# Variants of a minibinder against a Pedobacter YdhG-like protein

The target was a YdhG-like domain-containing protein from Pedobacter.

Target sequence: MKTDFVEIFQTIRAAMQAYEAMGFNDRVNSETAYELWSEKEVVIDGKKRLGWFFASVVIMKNYVGFYFMPIYLEPEMKTAFDPKLLKHLKGKSCFHIKKLDFELLSMIESAMGEGFKLYKEKGWVD

Starting binder sequence: MSEKERRRRERRLRRYLAFQDWQRENPLGGRTFAQTFGKFADIADDDDTDNVDVDAVFAALLQ

Predicted structure:
């Protein structure tokens, strides 16, 4: 069980870094924040769009925030998530993590897999 | 999927795209995309219409 926010942040960041090989770039990578973006160009309504925020982990005052854009964009994705993970969802896009065990980390990893499938389906990542 | 769910997804997508465009022209002042958009997402009504001035709301989030 990790309760130190720096350890929680570094652990979640390490899990997220696997996606740098899957077409995401680390637009933000500091000691307190890490952010994954796809840089794929997509045309929507005749306009070229570049840069697709996917997920981030950030050290906050009272929690480590895991911001997860896929769950905002497709709220029905919640039906595929374990209630242990969902209880951490505060608002529409951010999971608040104060303690991290292997089970919760595995659920975060599974959630990222679901989000990646969505981004592939939308054509927002190669 | 219900019509209400379809409209919610569509509205969230449009808001995500609008913020993406806005932040390219407007520095976040040390805040991240996720934190700023997260605040907007949490206060925005999913059932609200297209009459919301998103540029004014986004600018207010940085104050």

All structures were computed models, and all binding outcomes were predicted from them rather than measured.

## Glu5 to Ser, Arg12 to Asp, Phe33 to Gln

In the starting binder, Glu5 lay near target Glu76, Arg12 touched target Tyr72, Pro75 and Lys92, and Phe33 rested on target Trp37 and Phe53. Replacing all three was predicted to be deleterious. Asp12 formed a salt bridge with Lys92, but this apparently could not offset lost packing against Pro75 and Phe53.

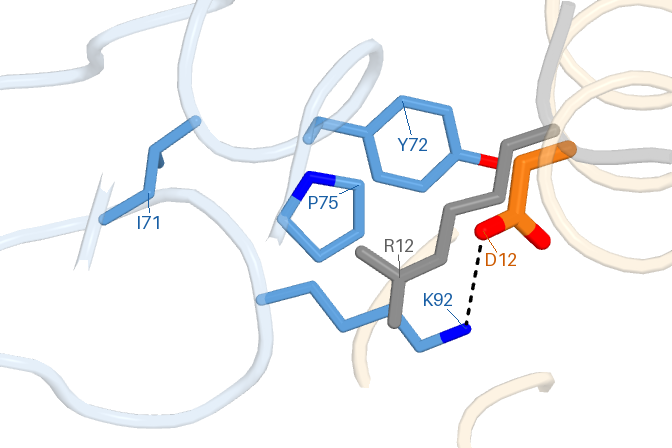
Arg12 (gray) to Asp (orange), with target Tyr72, Pro75 and Lys92 (blue). Dashes in these pictures mark polar contacts in a single prediction; only those that persist from model to model count as bonds in the text.

## Glu5 to Leu, Leu28 to Ile

Binder Glu5, in helix 1, faced the like-charged target Glu76, while loop residue Leu28 made no lasting contact. This mutant was expected to be a much stronger binder and became the current lead. Leu5 leaned on Glu76 and Ile28 remained unengaged, suggesting relief of charge repulsion, although neither change was tested alone.

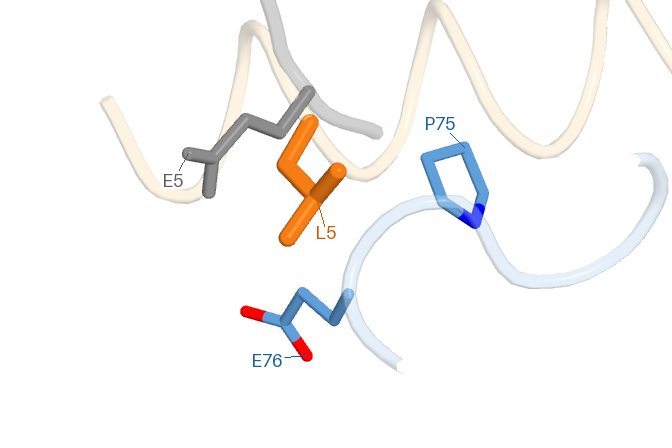
Glu5 to Leu, with target Pro75 and Glu76.

## Arg15 to His, Arg31 to Glu

The binder's Arg15 sat near target Lys92, and its loop residue Arg31 had no regular partner. The changes were predicted to be beneficial and were carried forward. His15 only grazed target Tyr72, while binder Asp45 engaged Tyr72 and Lys92. Less positive charge beside the lysine may have helped.

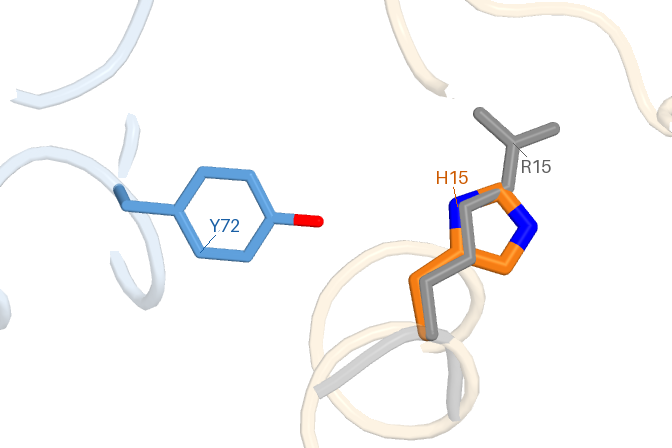
Arg15 to His, with target Tyr72.

## Leu17 to Trp, Ala41 to Tyr

Binder Leu17 nestled among target Ile44, Arg49 and Trp52; Ala41, in helix 2, met target Tyr72 and Lys92. A much weaker binder than the current lead was expected. Both larger residues kept those neighbors, but hydrogen bonds to Arg49 and the Lys92 backbone disappeared, possibly because the rings displaced the helices.

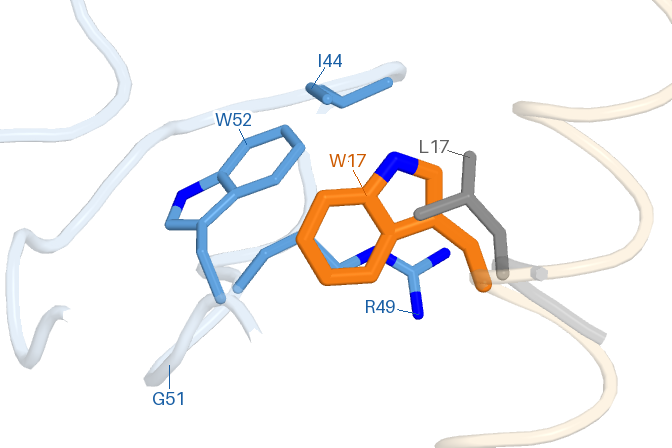
Leu17 to Trp, with target Ile44, Arg49 and Trp52.

## Phe37 to Met, Asp45 to Tyr

In binder helix 2, Phe37 covered target Met69 and Tyr72, and Asp45 contacted target Tyr72 and Lys92. The pair of changes was predicted to be deleterious. Met37 kept the same partners, whereas Tyr45 lost Lys92. Removing either the ring at 37 or the acid near the lysine could have been responsible.

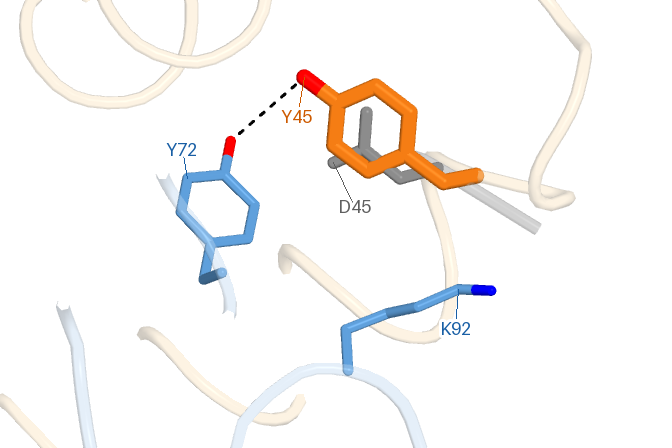
Asp45 to Tyr, with target Tyr72 and Lys92.

## Leu5 to Gln, Gln23 to His, Asp46 to Ala

On the binder, Leu5 touched target Glu76, Gln23 had no stable contact, and Asp46 brushed target Lys92. Expected to be a stronger binder, this mutant became the current lead. Gln5 stayed against Glu76, which gained a salt bridge with binder Arg8. A neutral, polar residue may have suited this acidic neighbor, though its effect was not isolated.

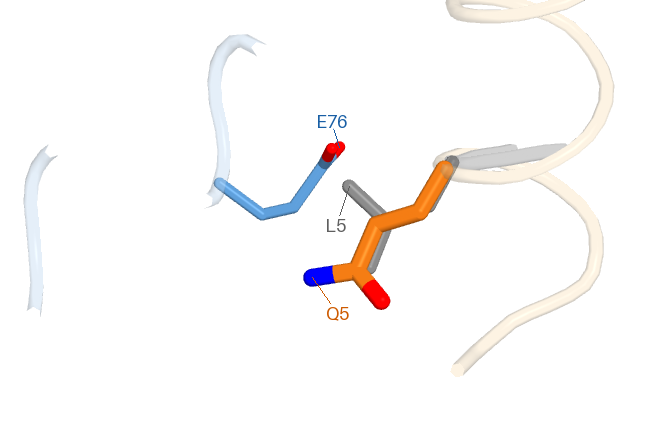
Leu5 to Gln, with target Glu76.

## Gln20 to Ile, Phe37 to Trp

Binder Gln20 hydrogen-bonded to the backbone of target Gly51, and Phe37 lay on target Met69 and Tyr72. The mutant was expected to be a weaker binder. Ile20 met target Arg49, and Trp37 additionally reached target Phe53 and Ser93. The extra packing perhaps failed to repay the lost hydrogen bond.

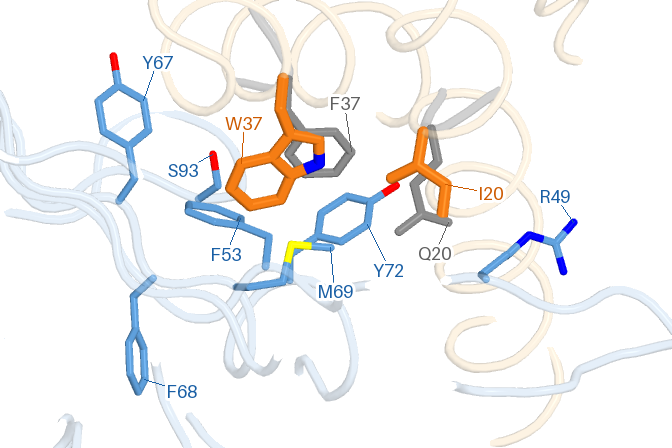
Gln20 to Ile and Phe37 to Trp, with target Arg49, Phe53, Met69 and Tyr72.

## Tyr16 to Phe, Asp21 to Ala, Thr32 to Met

Binder Tyr16 sat among target Trp52, Phe53, Met69 and Leu73, hydrogen-bonding to the Phe53 backbone. Asp21 paired with target Lys47 and Arg49, while binder Thr32 skimmed the surface. The changes were predicted to be strongly deleterious. Phe16 retained hydrophobic packing without the hydrogen bond, and Ala21 and Met32 had no lasting contacts. The missing polar interactions were the likely cause.

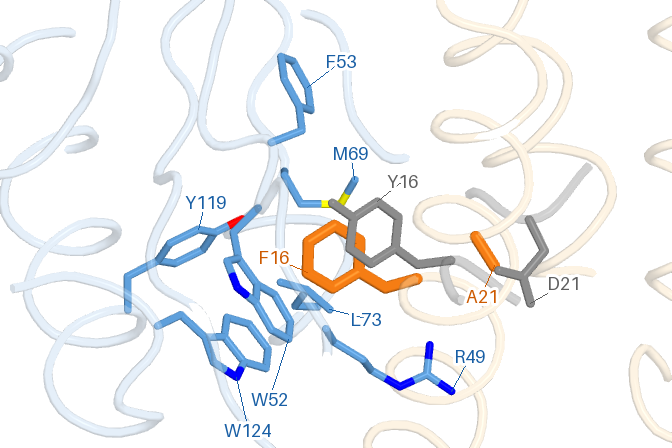
Tyr16 to Phe and Asp21 to Ala, with target Arg49, Trp52, Phe53 and Met69.

## Arg12 to Met, Phe37 to Val

Binder Arg12 hydrogen-bonded to the backbone of target Tyr72, and Phe37 contacted target Met69 and Tyr72. A weaker binder was expected. Met12 spread over target Tyr72, Leu73 and Pro75 without that bond, and Val37 exchanged Tyr72 for target Phe53. Both changes plausibly loosened the hold on Tyr72.

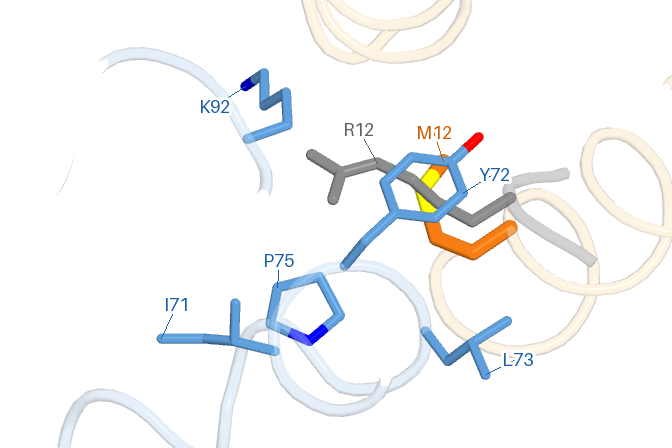
Arg12 to Met, with target Tyr72, Leu73 and Pro75.

## Arg8 to Glu, Phe33 to Met, Gln35 to Lys

In the current lead, Arg8 paired with target Glu76, Phe33 met target Trp37 and Phe53, and Gln35 spanned target Val58, Met60 and Tyr67. The combination was predicted to be highly deleterious. Met33 kept its partners, but Glu8 lost the salt bridge and Lys35 retained only Met60. Binder Ala34 also lost its backbone hydrogen bond to target Glu35, suggesting poorer seating of helix 2.

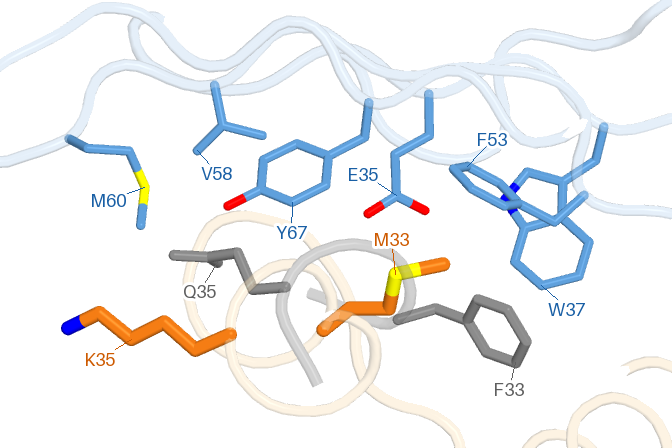
Phe33 to Met and Gln35 to Lys, with target Trp37, Phe53, Met60 and Tyr67.

## Arg9 to Lys, Arg24 to Ala

Binder Arg9 formed salt bridges with target Glu74 and Glu76, and Arg24 lay near target Lys47. These changes were predicted to be neutral and were not kept. Lys9 bridged only to Glu74, and Ala24 made no lasting contact. Either both effects were minor, or reduced repulsion balanced the lost bridge.

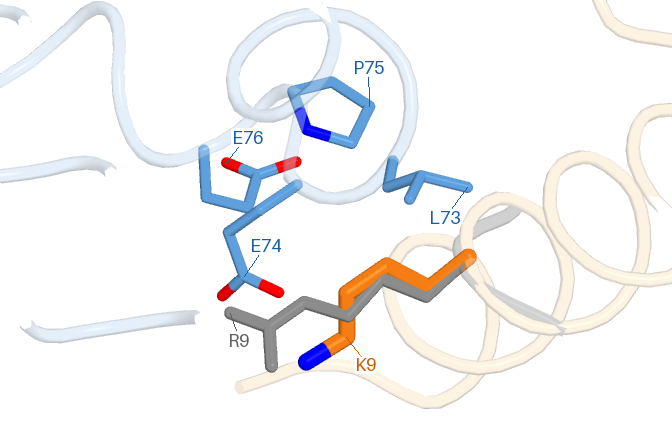
Arg9 to Lys, with target Glu74 and Glu76.

## Arg8 to Ile, Gly38 to Ser

Binder Arg8 engaged target Pro75 and Glu76, whereas Gly38 scarcely reached target Tyr67 and Ser93. Predicted binding was essentially unchanged, so the current lead stood. Ile8 gave up the salt bridge, but Ser38 settled against Tyr67 and binder Gln5 hydrogen-bonded to Glu76, perhaps compensating.

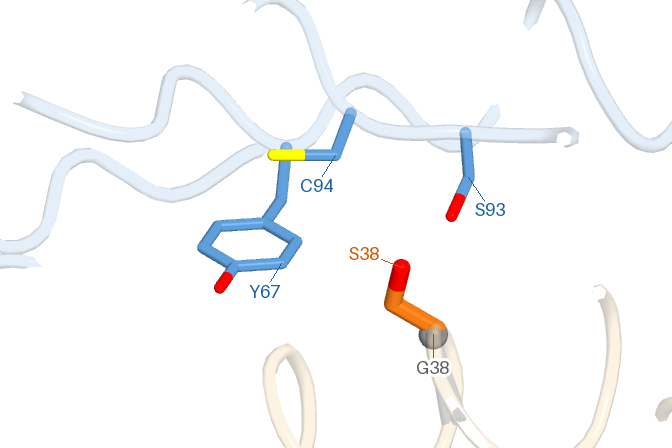
Gly38 to Ser, with target Tyr67, Ser93 and Cys94.

## Tyr16 to Trp, Ala41 to Leu

Binder Tyr16 occupied the hydrophobic patch around target Trp52, and Ala41 abutted target Tyr72. This mutant was expected to be a far weaker binder. Trp16 reached target Trp124 but lost target Leu73 and the hydrogen bond to Phe53; Leu41 added target Lys92. Extra bulk at either site may have disturbed the fit.

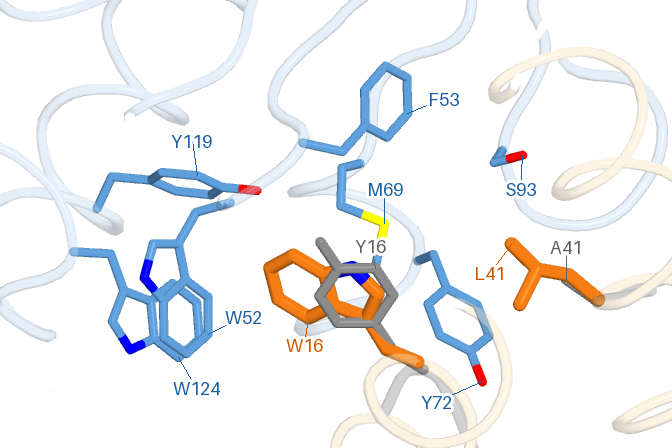
Tyr16 to Trp and Ala41 to Leu, with target Trp52, Phe53, Tyr72 and Trp124.

## Gln35 to Met, Gly38 to Leu, Asp48 to His

Binder Gln35 lay across target Val58, Met60 and Tyr67, Gly38 bordered target Tyr67, and Asp48 paired with target Lys92. The predicted effect was deleterious. Leu38 contacted target Tyr67 and Cys94, but Met35 held only Met60 and His48 lost the salt bridge. Those losses probably outweighed the added packing.

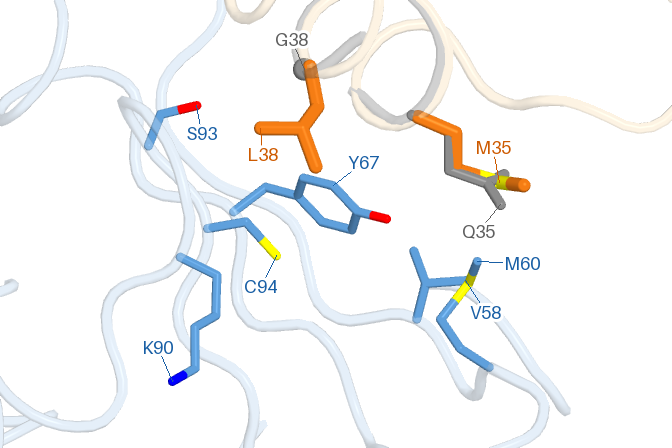
Gln35 to Met and Gly38 to Leu, with target Val58, Met60, Tyr67 and Cys94.

## Leu17 to Ile, Phe33 to Arg, Phe37 to Ile

Binder Leu17, Phe33 and Phe37 each touched target aromatics, including Trp52, Trp37 and Tyr72, respectively. The mutant was expected to be a much weaker binder. Ile17 lost Trp52, and Ile37 shifted to target Trp37 and Phe53. Arg33 paired with target Glu35 but approached the like-charged target Arg27. Disrupted hydrophobic packing along both helices was the likely cost.

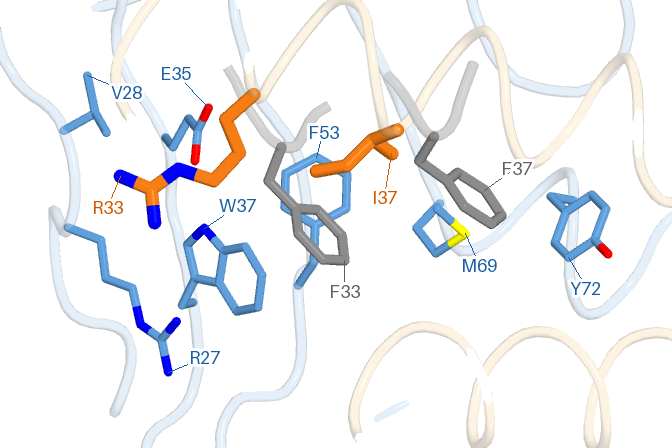
Phe33 to Arg and Phe37 to Ile, with target Arg27, Glu35, Trp37 and Phe53.

## Arg8 to Glu, Phe37 to Tyr

Binder Arg8 bridged to target Glu76, and Phe37 rested against target Met69 and Tyr72. Together the changes were predicted to be deleterious. Tyr37 preserved that packing and added a hydrogen bond to Tyr72, while Glu8 placed an acid beside Glu76. Repulsion there may have dominated, although a cost from the new hydroxyl was not excluded.

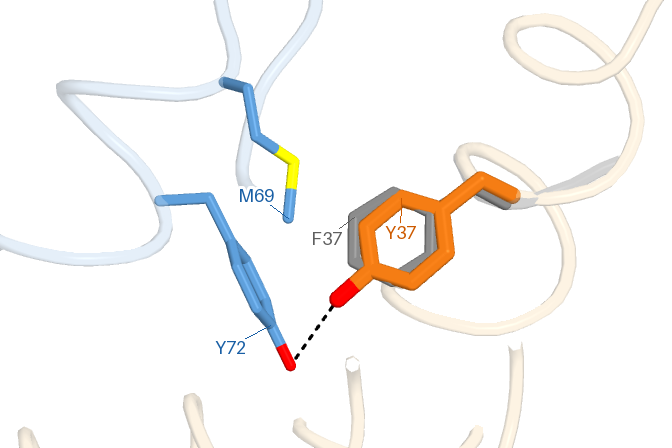
Phe37 to Tyr, with target Met69 and Tyr72.

## Arg8 to Tyr, Arg12 to Asp, Ala41 to Glu

Binder Arg8 contacted target Pro75 and Glu76, while Arg12 and Ala41 both touched target Tyr72. The prediction was for a weaker binder. Asp12 paired with target Lys92, and Glu41 hydrogen-bonded to target Lys92 and Ser93. However, Tyr8 disengaged and binder Arg9 lost its bridge to Glu76, which probably loosened helix 1.

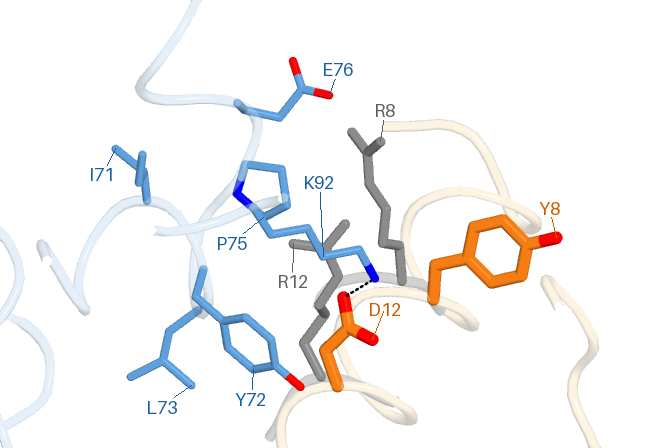
Arg8 to Tyr and Arg12 to Asp, with target Tyr72, Pro75, Glu76 and Lys92.

## Gln5 to Asn, Asp42 to Gln

Binder Gln5 touched target Glu76, and Asp42 met target Gly91 and hydrogen-bonded to the Lys92 backbone. The changes were predicted to be neutral and were not adopted. Asn5 added a hydrogen bond to Glu76, while Gln42 kept only glancing contacts, so the effects may have canceled.

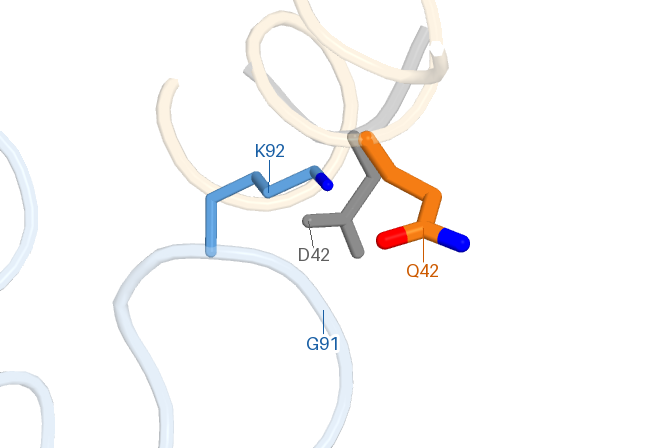
Asp42 to Gln, with target Gly91 and Lys92.

## The final design and the target's preferences

The best design combined Glu5 to Gln, Arg15 to His, Gln23 to His, Leu28 to Ile, Arg31 to Glu and Asp46 to Ala. It was expected to be a much stronger binder than the start, and its interface was modeled with confidence.

Final binder sequence: MSEKQRRRRERRLRHYLAFQDWHRENPIGGETFAQTFGKFADIADADDTDNVDVDAVFAALLQ

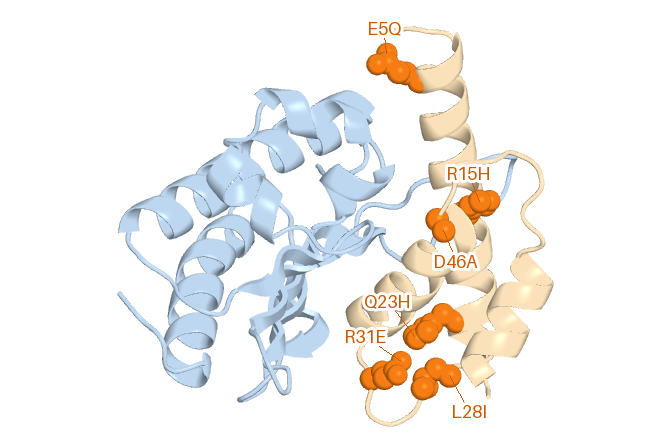
The final complex, with the target pale blue, the binder pale orange and side chains differing from the start as orange spheres.

Because changes always came in groups, preferences at single positions remained inferences. The predictions favored a binder core of Tyr16 and Leu17 against target Trp52, with Phe33 on target Trp37 and Phe53, and Phe37 on target Met69 and Tyr72. Tyrosine at 16 supplied both a ring and a hydrogen bond to the target backbone. Binder Arg12 and Gln20 also bonded to that backbone, while Gln35 and a small Ala41 completed the packing.

Around this core, the predictions favored matched charges: a neutral residue at binder position 5, a basic one at 9 near target Glu74 and Glu76, an acid at 21 facing target Lys47 and Arg49, and acids at 45 and 48 near target Lys92, with histidine rather than arginine at 15. They disfavored mutants that put acids at binder positions 5, 8 or 12, enlarged 16, 17 or 41, or replaced either core phenylalanine, even when new contacts formed.